# Designing a Binder for a Release Factor Methyltransferase, One Edit at a Time

The target is release factor glutamine methyltransferase from Alphaproteobacteria.

Target sequence: MTETTEDRFLDGALKLLQPAKGYRAGADPVFLAAATDAKPDQRVLELGCGVGVALFCLMHRVPDLEVVGVERNPELADLARLNAKAGNFAAEIITADLSELPVNLKARSFDQVIANPPFFDRTRGTSAAETSREGGRGEDTPLATWIDVAVRRLAPGGTLTLIQRTERLQSILSLFDERLGSIRITPLSSREGRPSQNAIVAAKKGGRASLVLEAPLVLHDGARHDGDRDSYSRQAKKILRDGQSLSDVRLVHR

Starting binder, 64 residues: MKIEDMKLDSVLDNAENALYMVKFAYKKGDGKELREDIEMLALLLDAAIENHDYEFFGIPRRRR

Predicted starting complex, target first:
């Protein structure tokens, strides 16, 4: 078994095992969970769930979800199962490749599908080496496969929520066919005035509303990183520490 | 979870989505996808026919 650490999320409300080296979940799965507007009793699927950070953050906030996670790396999937057991989360974790889902999963539909696809710069060799060490191969599963699986597993009226690098937005949007609409994009900016390098993209199966580009969620206070201080903005703290939803921290009439 | 273990309302919801995918594949002209989606719909309808929830409604299960 790979060496692990026990890491804190949501100010210690969740304590989750992660591999000591290689792929380690950062803040992105917490933002993905915050952006997922799930309601009690809904069915939720995460594609590439890793050790379960996004799923368990979501289940912490929203009661009575029916949750399935898919992860191709068996070591990460096993950690997700351990994390579910330790936290008393009733989540079904399936070890599978997105290109070869089991028939029993392909027969199921979900109200929410969420994903944080890995991103690696193809021009740099270090990304390939790190992917191999963690057993993940983000470049081996094309984005088109992630989106096709997601749209197929969505029930009509269900929502796909992605977190991804902004440089992939053109590809993401070009892969949305007429089955996905009501697109909402929330850019994530490290600091005020800086270009966003990540975004949350949500789309509804069968949705017909026009695309909405939201104001960026600014993650850190100030124009500069000061290195040694927790500089998260108030909204980012409410998400990262309190586990609040994105919609709650960004109330429309404020 | 196996298909035969689903409650009837879940089987019917999943069949509705399968039919949606059949219609989409047909309009797209994707014959391989169309066949796969029809086969999934057939599996779900067969599961509905064999579903234990009929006994709750006082209707006997179809026997095999």
């Amino acid at each position: 078994m790979t060496e692990t650490t026990e890491d804190r999320f949501l100010d210690g409300a969740l304590k989750l095992l992660q591999p000591a080296k290689g792929y380690r979940a950062g803040a992105d799965p917490v933002f993905l969970a915050a952006a997922t507007d799930a309601k009690p009793d809904q069915r939720v699927l995460e594609l590439g769930c890793g050790v379960g950070v996004a799923l368990f953050c979501l289940m912490h906030r929203v009661p009575d979800l029916e949750v399935v996670g898919v992860e191709r790396n068996p070591e990460l999937a096993d950690l997700a199962r351990l994390n579910a057991k330790a936290g008393n989360f009733a989540a079904e974790i399936i070890t599978a490749d997105l290109s070869e889902l089991p028939v029993n999963l392909k027969a199921r539909s979900f109200d929410q599908v969420i994903a944080n696809p890995p991103f690696f710069d193809r021009t740099r060799g270090t990304s390939a080496a790190e992917t191999s060490r963690e057993g993940g191969r983000g470049e081996d599963t094309p984005l088109a496969t992630w989106i096709d699986v997601a749209v197929r597993r969505l029930a009509p009226g269900g929502t796909l929520t992605l977190i991804q690098r902004t440089e992939r937005l053109q590809s993401i949007l070009s892969l949305f066919d007429e089955r996905l609409g009501s697109i909402r994009i929330t850019p994530l900016s490290s600091r005020e005035g800086r270009p966003s390098q990540n975004a949350i993209v949500a789309a509804k199966k069968g949705g017909r509303a026009s695309l909405v580009l939201e104001a960026p969620l600014v993650l850190h206070d100030g124009a500069r990183h000061d290195g040694d201080r927790d500089s998260y903005s108030r909204q980012a703290k409410k998400i990262l520490r309190d586990g609040q939803s994105l919609s709650d921290v960004r109330l429309v009439h404020r | 979870m196996k298909i035969e273990d689903m409650k009837l309302d879940s089987v019917l919801d999943n069949a509705e989505n399968a039919l949606y995918m059949v219609k989409f594949a047909y309009k797209k002209g994707d014959g391989k996808e169309l066949r796969e989606d029809i086969e999934m719909l057939a599996l779900l309808l067969d599961a509905a026919i064999e579903n234990h929830d009929y006994e709750f409604f006082g209707i006997p299960r179809r026997r095999r």

No laboratory experiment stands behind this story: the structures and the effects on binding are all model predictions.

## The middle of helix 1

The first mutant combines N17S, Y20N and E33Q. In the starting design, N17 on the binder's first helix hydrogen-bonds to the target's S109 and K205 and to the backbone of R152 and L154, while also packing against S109 and P156. Y20 lies on the target's R179 and K205. On helix 2, E33 forms a salt bridge with the target's R152. Together the three edits are computed to be unfavorable, so the starting design remains the current lead. S17 keeps only a faint touch on P156, Q33 a faint one on R152, and N20 has no lasting contact. The likely reason is that the smaller or uncharged side chains give up both surface and polar partners.

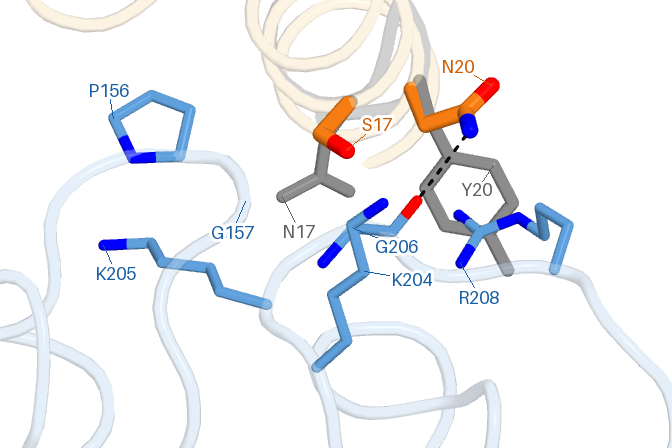
The N17S and Y20N edits near the target's P156, K205 and G206, with old side chains in gray, new ones in orange and target residues in blue. Dashes in these pictures mark polar contacts in a single prediction; some don't hold up in repeat predictions, and the text doesn't count them.

The next mutant changes one residue, N17→F, swapping that well-connected amide for a large aromatic ring. It is a much poorer predicted binder, and the current lead stands. The model gives no placement reliable enough to read new contacts from. A bulky ring that cannot replace the amide's hydrogen bonds probably suits this spot badly.

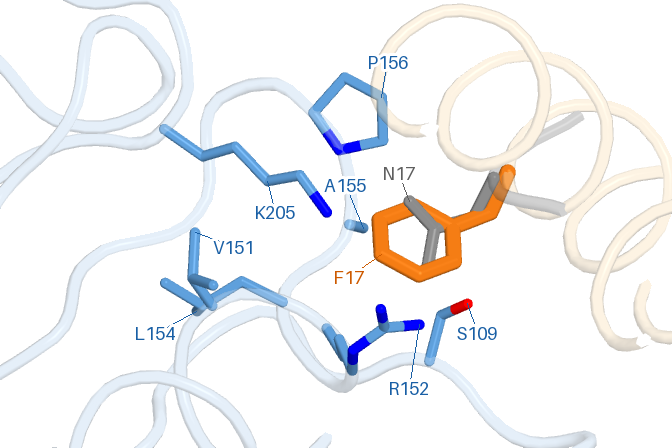
The N17F edit laid onto the earlier design's pose, near the target's S109, R152, L154, P156 and K205.

I3→M, M6→Q and N17→I come next, as one mutant. I3 sits in the binder's opening loop, where its backbone hydrogen-bonds to the target's N104 and its side chain packs on A107. M6, in the same loop, rests on R108. N17 has the contacts already described. This mutant is computed to be strongly unfavorable and is set aside. Its pose is too uncertain to interpret, and the three edits can't be separated, though isoleucine at 17 has no polar group to stand in for the amide.

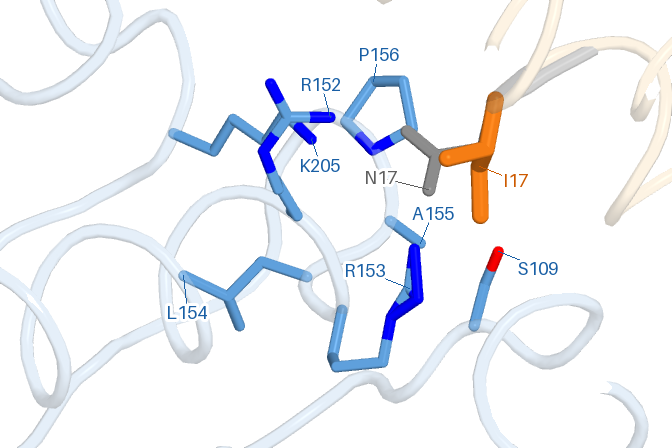
The N17I edit laid onto the earlier design's pose, near the target's S109, R152, L154, P156 and K205.

## Position 21 and its basic neighbors

M21→E is a single edit, one turn further along helix 1. M21 packs on the target's R152 and R179. The mutant is a better predicted binder and becomes the current lead, now carrying E21. The new side chain still packs on R152 and forms salt bridges with R152, R179 and K205. Negative charge among three basic residues is a natural fit, and it seems to outweigh the loss of N17's hydrogen bond to S109.

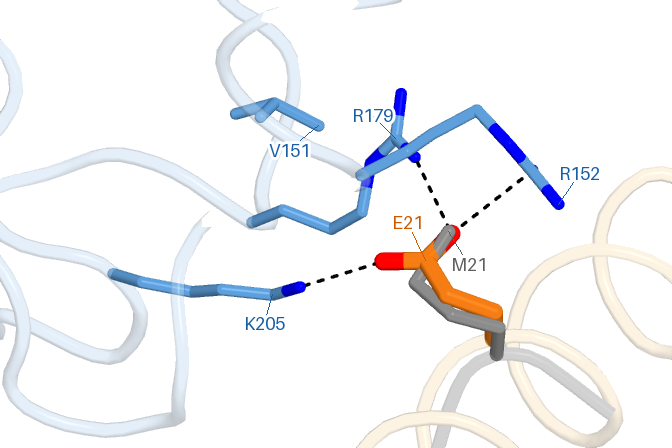
The M21E edit beside the target's V151, R152, R179 and K205.

The next mutant joins D13→E, N17→I and E21→L. D13 lightly touches the target's R43 and S109; N17 still hydrogen-bonds to K205 and to the backbone of R152 and L154; E21 holds its three salt bridges. The result is a far poorer predicted binder, and the lead is unchanged. No trustworthy contacts emerge from the model. A plausible cause is that two greasy side chains replace polar ones facing a polar, basic surface.

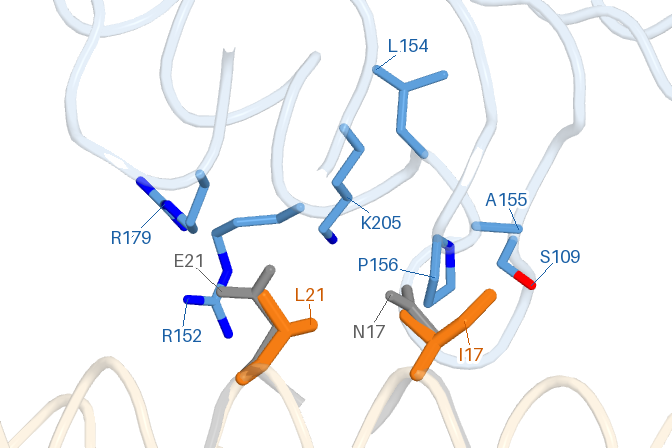
The N17I and E21L edits laid onto the earlier design's pose, near the target's R152, P156, R179 and K205.

## Y20 and N17 against the target's loops

K2→V, Y20→Q and K27→R are made together. K2 packs on the target's N104, Y20 on P156, R179 and K205, and K27 only grazes E178. The mutant is computed to be unfavorable, and the current lead holds. V2 still packs on N104 and R27 gains a salt bridge with E178, but Q20 hardly reaches P156. Elsewhere, M6 leaves R108, and N17 trades its packing on S109 and P156 for a hydrogen bond to S109. Losing the broad tyrosine ring may be what costs most, though the edits aren't tested apart.

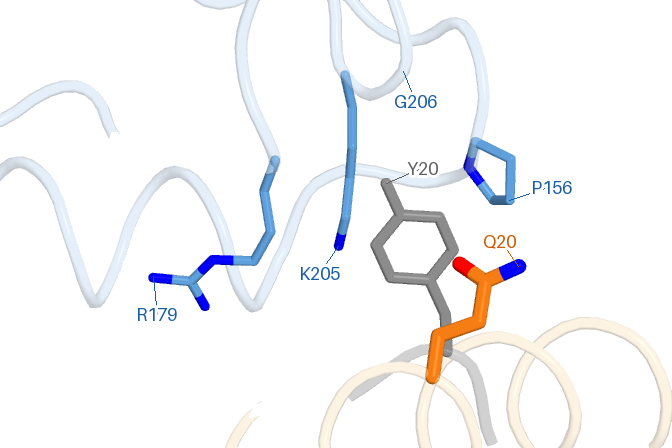
The Y20Q edit near the target's P156, R179, K205 and G206.

Next, N17→D stands alone: nearly the same shape, but a negative charge in place of a neutral amide. The mutant is a far poorer predicted binder, so N17 stays. D17 hydrogen-bonds to the target's S109 and packs on S109, A155 and P156, yet the hydrogen bonds to K205 and to the backbone of R152 and L154 are gone. F24 also loses its packing on D177. It appears that charge near K205 doesn't make up for the amide's wider set of partners.

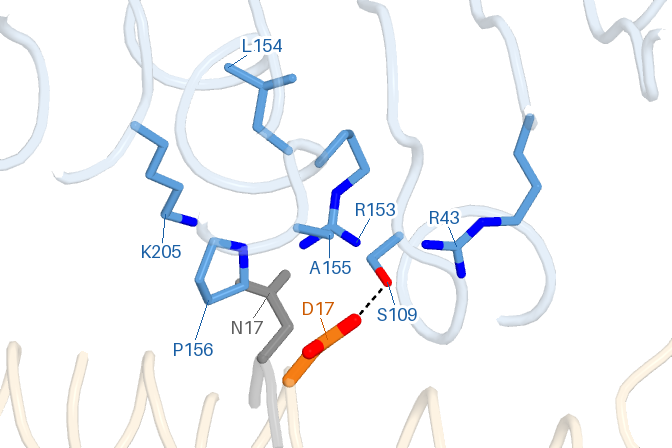
The N17D edit near the target's S109, L154, A155, P156 and K205.

## The R43 end of helix 1

This mutant brings S10→D, N14→F and F24→Y. S10 has no lasting contact. N14 packs on the target's A107 and R108 and hydrogen-bonds to S109, side chain and backbone. F24, further down the helix, packs on D177, E178 and R179. The trio is computed to be favorable, and the current lead now carries D10, F14 and Y24. D10 forms a salt bridge with R43, despite sitting near the like-charged E66, and D13 gains one too. F14 spreads over R43, A107, R108 and S109, while Y24 adds a hydrogen bond to D177. These gains come despite losing K2's packing on N104 and I3's backbone hydrogen bond to it. Added charge pairing and aromatic surface probably both help, but their shares are unknown.

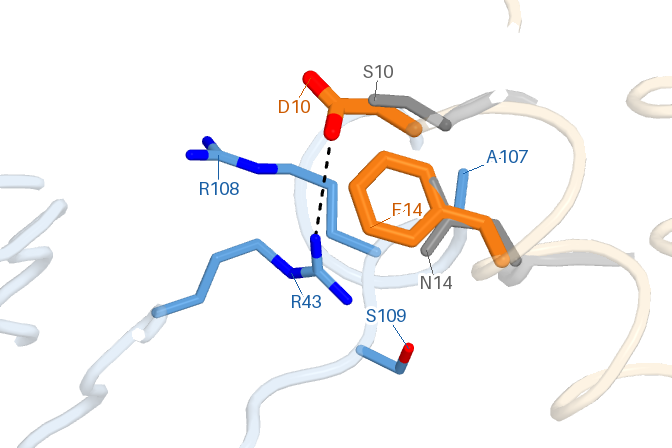
The S10D and N14F edits near the target's R43, A107, R108 and S109.

M1→K, F14→I and M40→W follow as a set. M1 makes only light contact with the target's E92, N104 and R108; F14 covers R43, A107, R108 and S109; M40, on helix 2, packs on K106 and A107. This is a much poorer predicted binder, and the lead keeps its place. With no dependable pose, the contacts offer no explanation. One possibility is that isoleucine lacks the flat aromatic face that phenylalanine can offer to arginines.

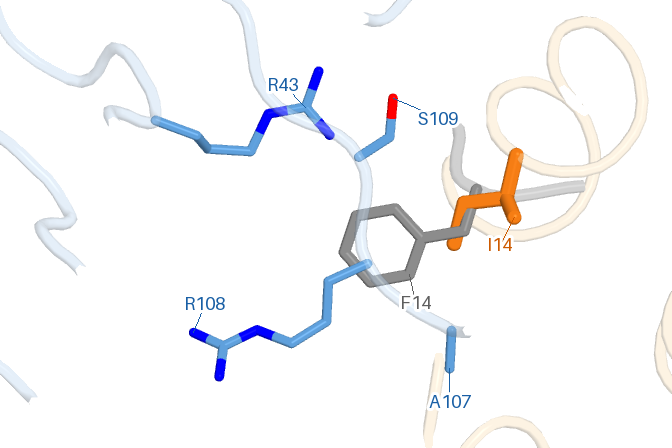
The F14I edit near the target's R43, A107, R108 and S109.

Another mutant takes F14→N, Y20→F and Y24→F. F14 has the packing just described, Y20 lies on the target's P156, R179 and K205, and Y24 hydrogen-bonds to D177 while packing on E178 and R179. The combination is computed to be unfavorable and isn't carried forward. N14 recovers hydrogen bonds to S109 but no longer reaches R43. F20 keeps all of the tyrosine's listed contacts, and F24 swaps the hydrogen bond to D177 for packing. Less aromatic surface at 14 and one lost polar contact at 24 could explain the drop.

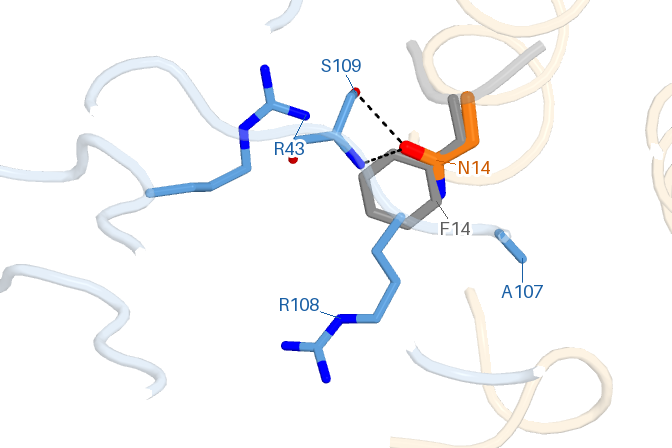
The F14N edit near the target's R43, A107, R108 and S109.

F14→D, E16→K and Y24→F are next. F14 and Y24 have the same roles as before, and E16 only brushes the target's P156. The mutant is a poorer predicted binder than the current lead, which stays. D14 forms a salt bridge with R43 and hydrogen-bonds to S109, but D13 loses its own salt bridge with R43. K16 touches nothing steadily, and F24 again lacks the hydrogen bond to D177. The new charge seems to replace an existing pairing rather than add to it.

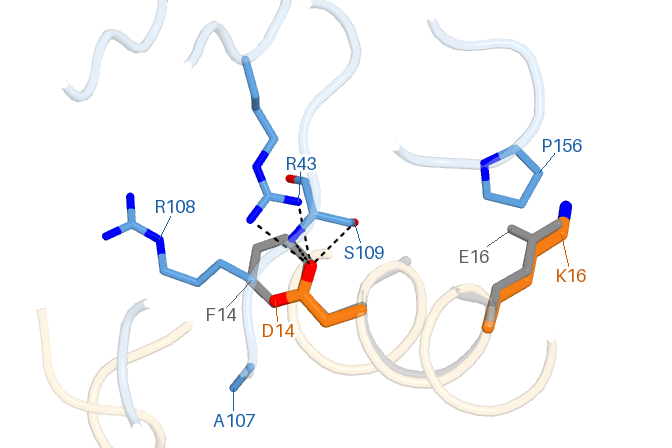
The F14D and E16K edits near the target's R43, A107, R108, S109 and P156.

## Helix 2 and R152

K27→R, E33→M and N51→A are tried together. K27 just touches the target's E178, E33 packs on R152 and forms a salt bridge with it, and N51 has no steady contact. The mutant is computed to be favorable, and the lead now carries R27, M33 and A51. R27 forms a salt bridge with E178, and M33 still packs on R152 without the charge pairing. I3 regains its backbone hydrogen bond to N104, N17 adds packing on A155, and Y24 on D177. With E21 and D37 still pairing with R152, the charge at 33 may be dispensable, though no edit is isolated here.

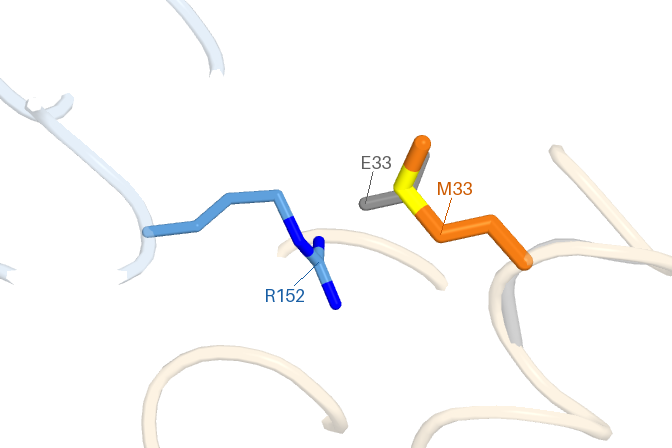
The E33M edit beside the target's R152.

The following mutant contains D10→S, F14→K and D37→N. D10 forms a salt bridge with the target's R43, F14 packs around R43 and R108, and D37, on helix 2, forms a salt bridge with R152. It is a far poorer predicted binder, leaving the lead as it was. The model commits to no clear pose. The charge balance offers a likely reason: two acids facing arginines disappear, and a lysine arrives near two more positive residues.

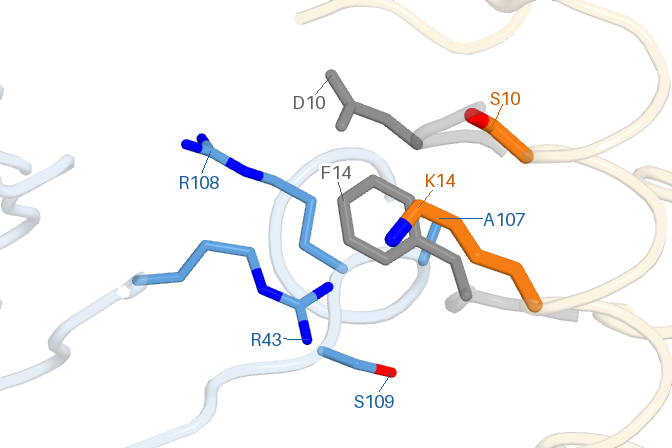
The D10S and F14K edits near the target's R43, A107, R108 and S109.

F57→Y is a single edit late in helix 2, where F57 has no steady contact with the target. The mutant is predicted to bind about as well as the current lead, which is kept. Y57 doesn't contact the target either, which fits the neutral result.

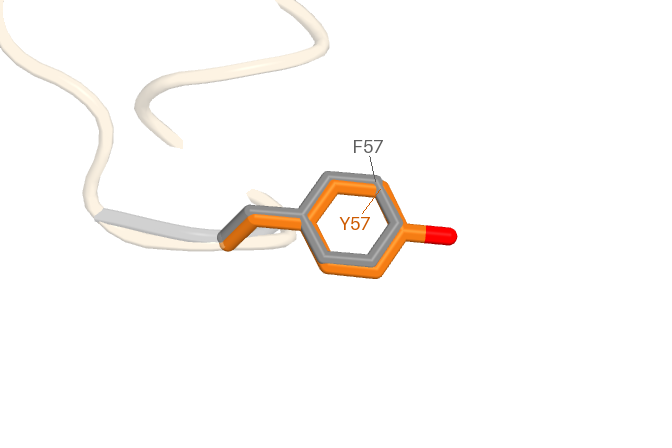
The F57Y edit on helix 2, with no target residue close enough to be drawn.

## Helix 1 from end to end

F14→S, N17→E and Y20→T change three contact positions at once. F14 packs on the target's R43, A107, R108 and S109; N17 on S109, A155 and P156, with hydrogen bonds to K205 and the backbone of R152; Y20 on P156, R179 and K205. The mutant is computed to be strongly unfavorable, and the lead remains. S14 keeps one hydrogen bond, to the backbone of A107. E17 forms a salt bridge with K205 but packs only on P156, and T20 has no steady contact. D10 and D13 lose their salt bridges with R43, and M6 leaves R108, while L43 and L44 pick up packing on V103 and A107. Losing two aromatic rings together probably weakens the helix's hold.

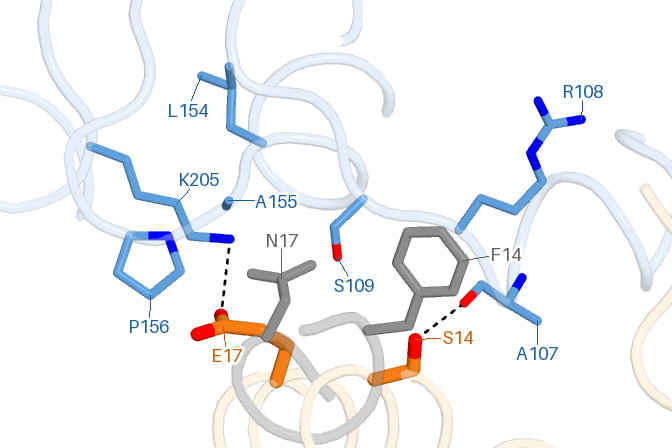
The F14S and N17E edits near the target's A107, R108, S109, P156 and K205.

M1→Q, Y20→I and Y24→R form the next mutant. M1's backbone hydrogen-bonds to the target's E92, Y20 packs on P156, R179 and K205, and Y24 pairs a hydrogen bond to D177 with packing on D177, E178 and R179. It is a much poorer predicted binder and is dropped. The pose can't be trusted in detail, but two aromatic surfaces are removed at once, a likely contributor.

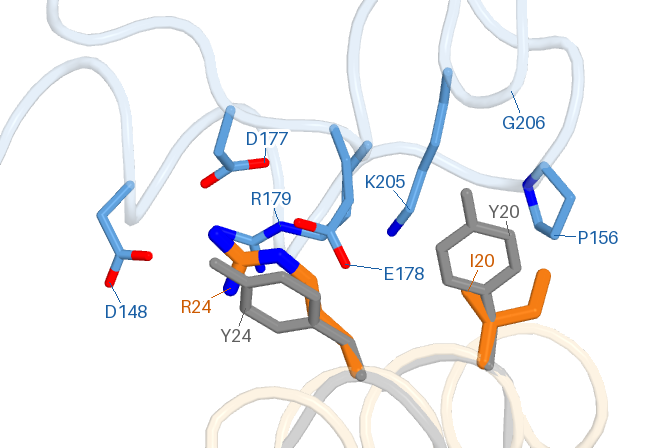
The Y20I and Y24R edits laid onto the earlier design's pose, near the target's P156, D177, E178, R179 and K205.

The last mutant has D10→Y, Y20→L and E21→I. D10 forms a salt bridge with the target's R43, Y20 packs on P156, R179 and K205, and E21 forms salt bridges with R152, R179 and K205. The set is computed to be strongly unfavorable, and the current lead survives. No reliable contacts can be read. Removing two acids that face basic residues is a reasonable explanation, with the loss of the tyrosine perhaps adding to it.

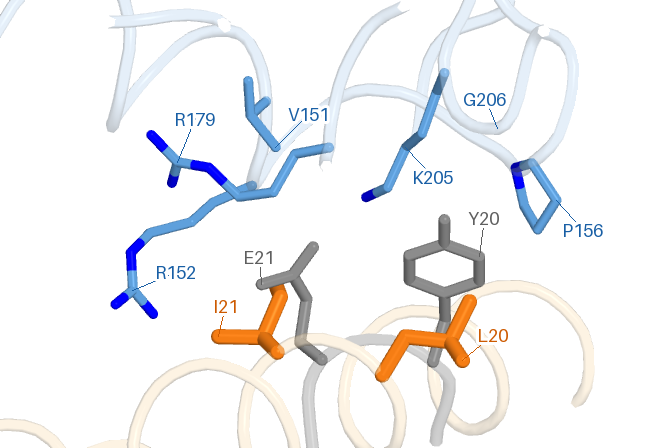
The Y20L and E21I edits near the target's R152, P156, R179, K205 and G206.

The best design overall is therefore the lead set by K27R, E33M and N51A, built on M21E and on S10D, N14F and F24Y. It is a far better predicted binder than the starting design.

Final binder: MKIEDMKLDDVLDFAENALYEVKYAYRKGDGKMLREDIEMLALLLDAAIEAHDYEFFGIPRRRR

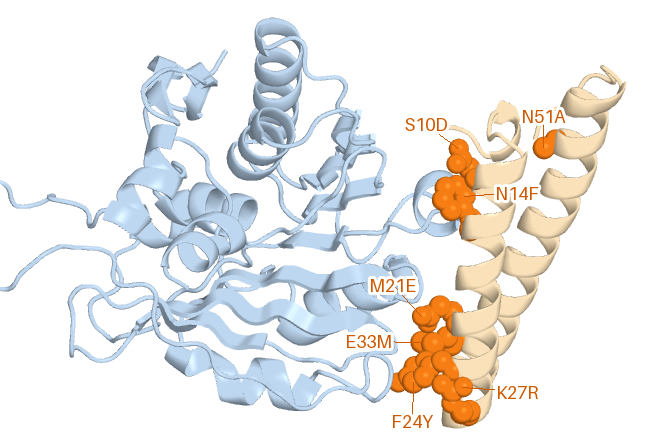
The whole final complex, with the target in pale blue, the binder in pale orange and the side chains that differ from the start as orange spheres.

## What this target wants from a binder

The predictions favor a first helix that matches a largely basic surface. Position 21 is the clearest case: glutamate, tested alone, improves on methionine by pairing with the target's R152, R179 and K205, and both mutants that later put a greasy residue there fare much worse, though alongside other edits. Acids at 10 and 13 suit R43, and D37 suits R152, with less certainty because they are never tested alone. At 27, arginine can pair with the target's E178, but it appears in both a better and a poorer mutant.

Position 17 calls for asparagine. Phenylalanine and aspartate each fail there as single edits, and serine, isoleucine and glutamate appear only in poorer mutants. Neither bulk nor charge replaces that amide.

Aromatic side chains look best at 14, 20 and 24: phenylalanine over R43 and R108, tyrosine against P156, R179 and K205, and tyrosine beside D177. Every departure from these in the later mutants accompanies a poorer prediction, always in company with other edits. Position 33 is more forgiving, since methionine there is compatible with a better design.

What to avoid, then, is greasy residues at 17 or 21, small ones at 14 or 20, and the removal of acids that face arginines. Position 57, out of contact, offers little to gain from swapping phenylalanine for tyrosine.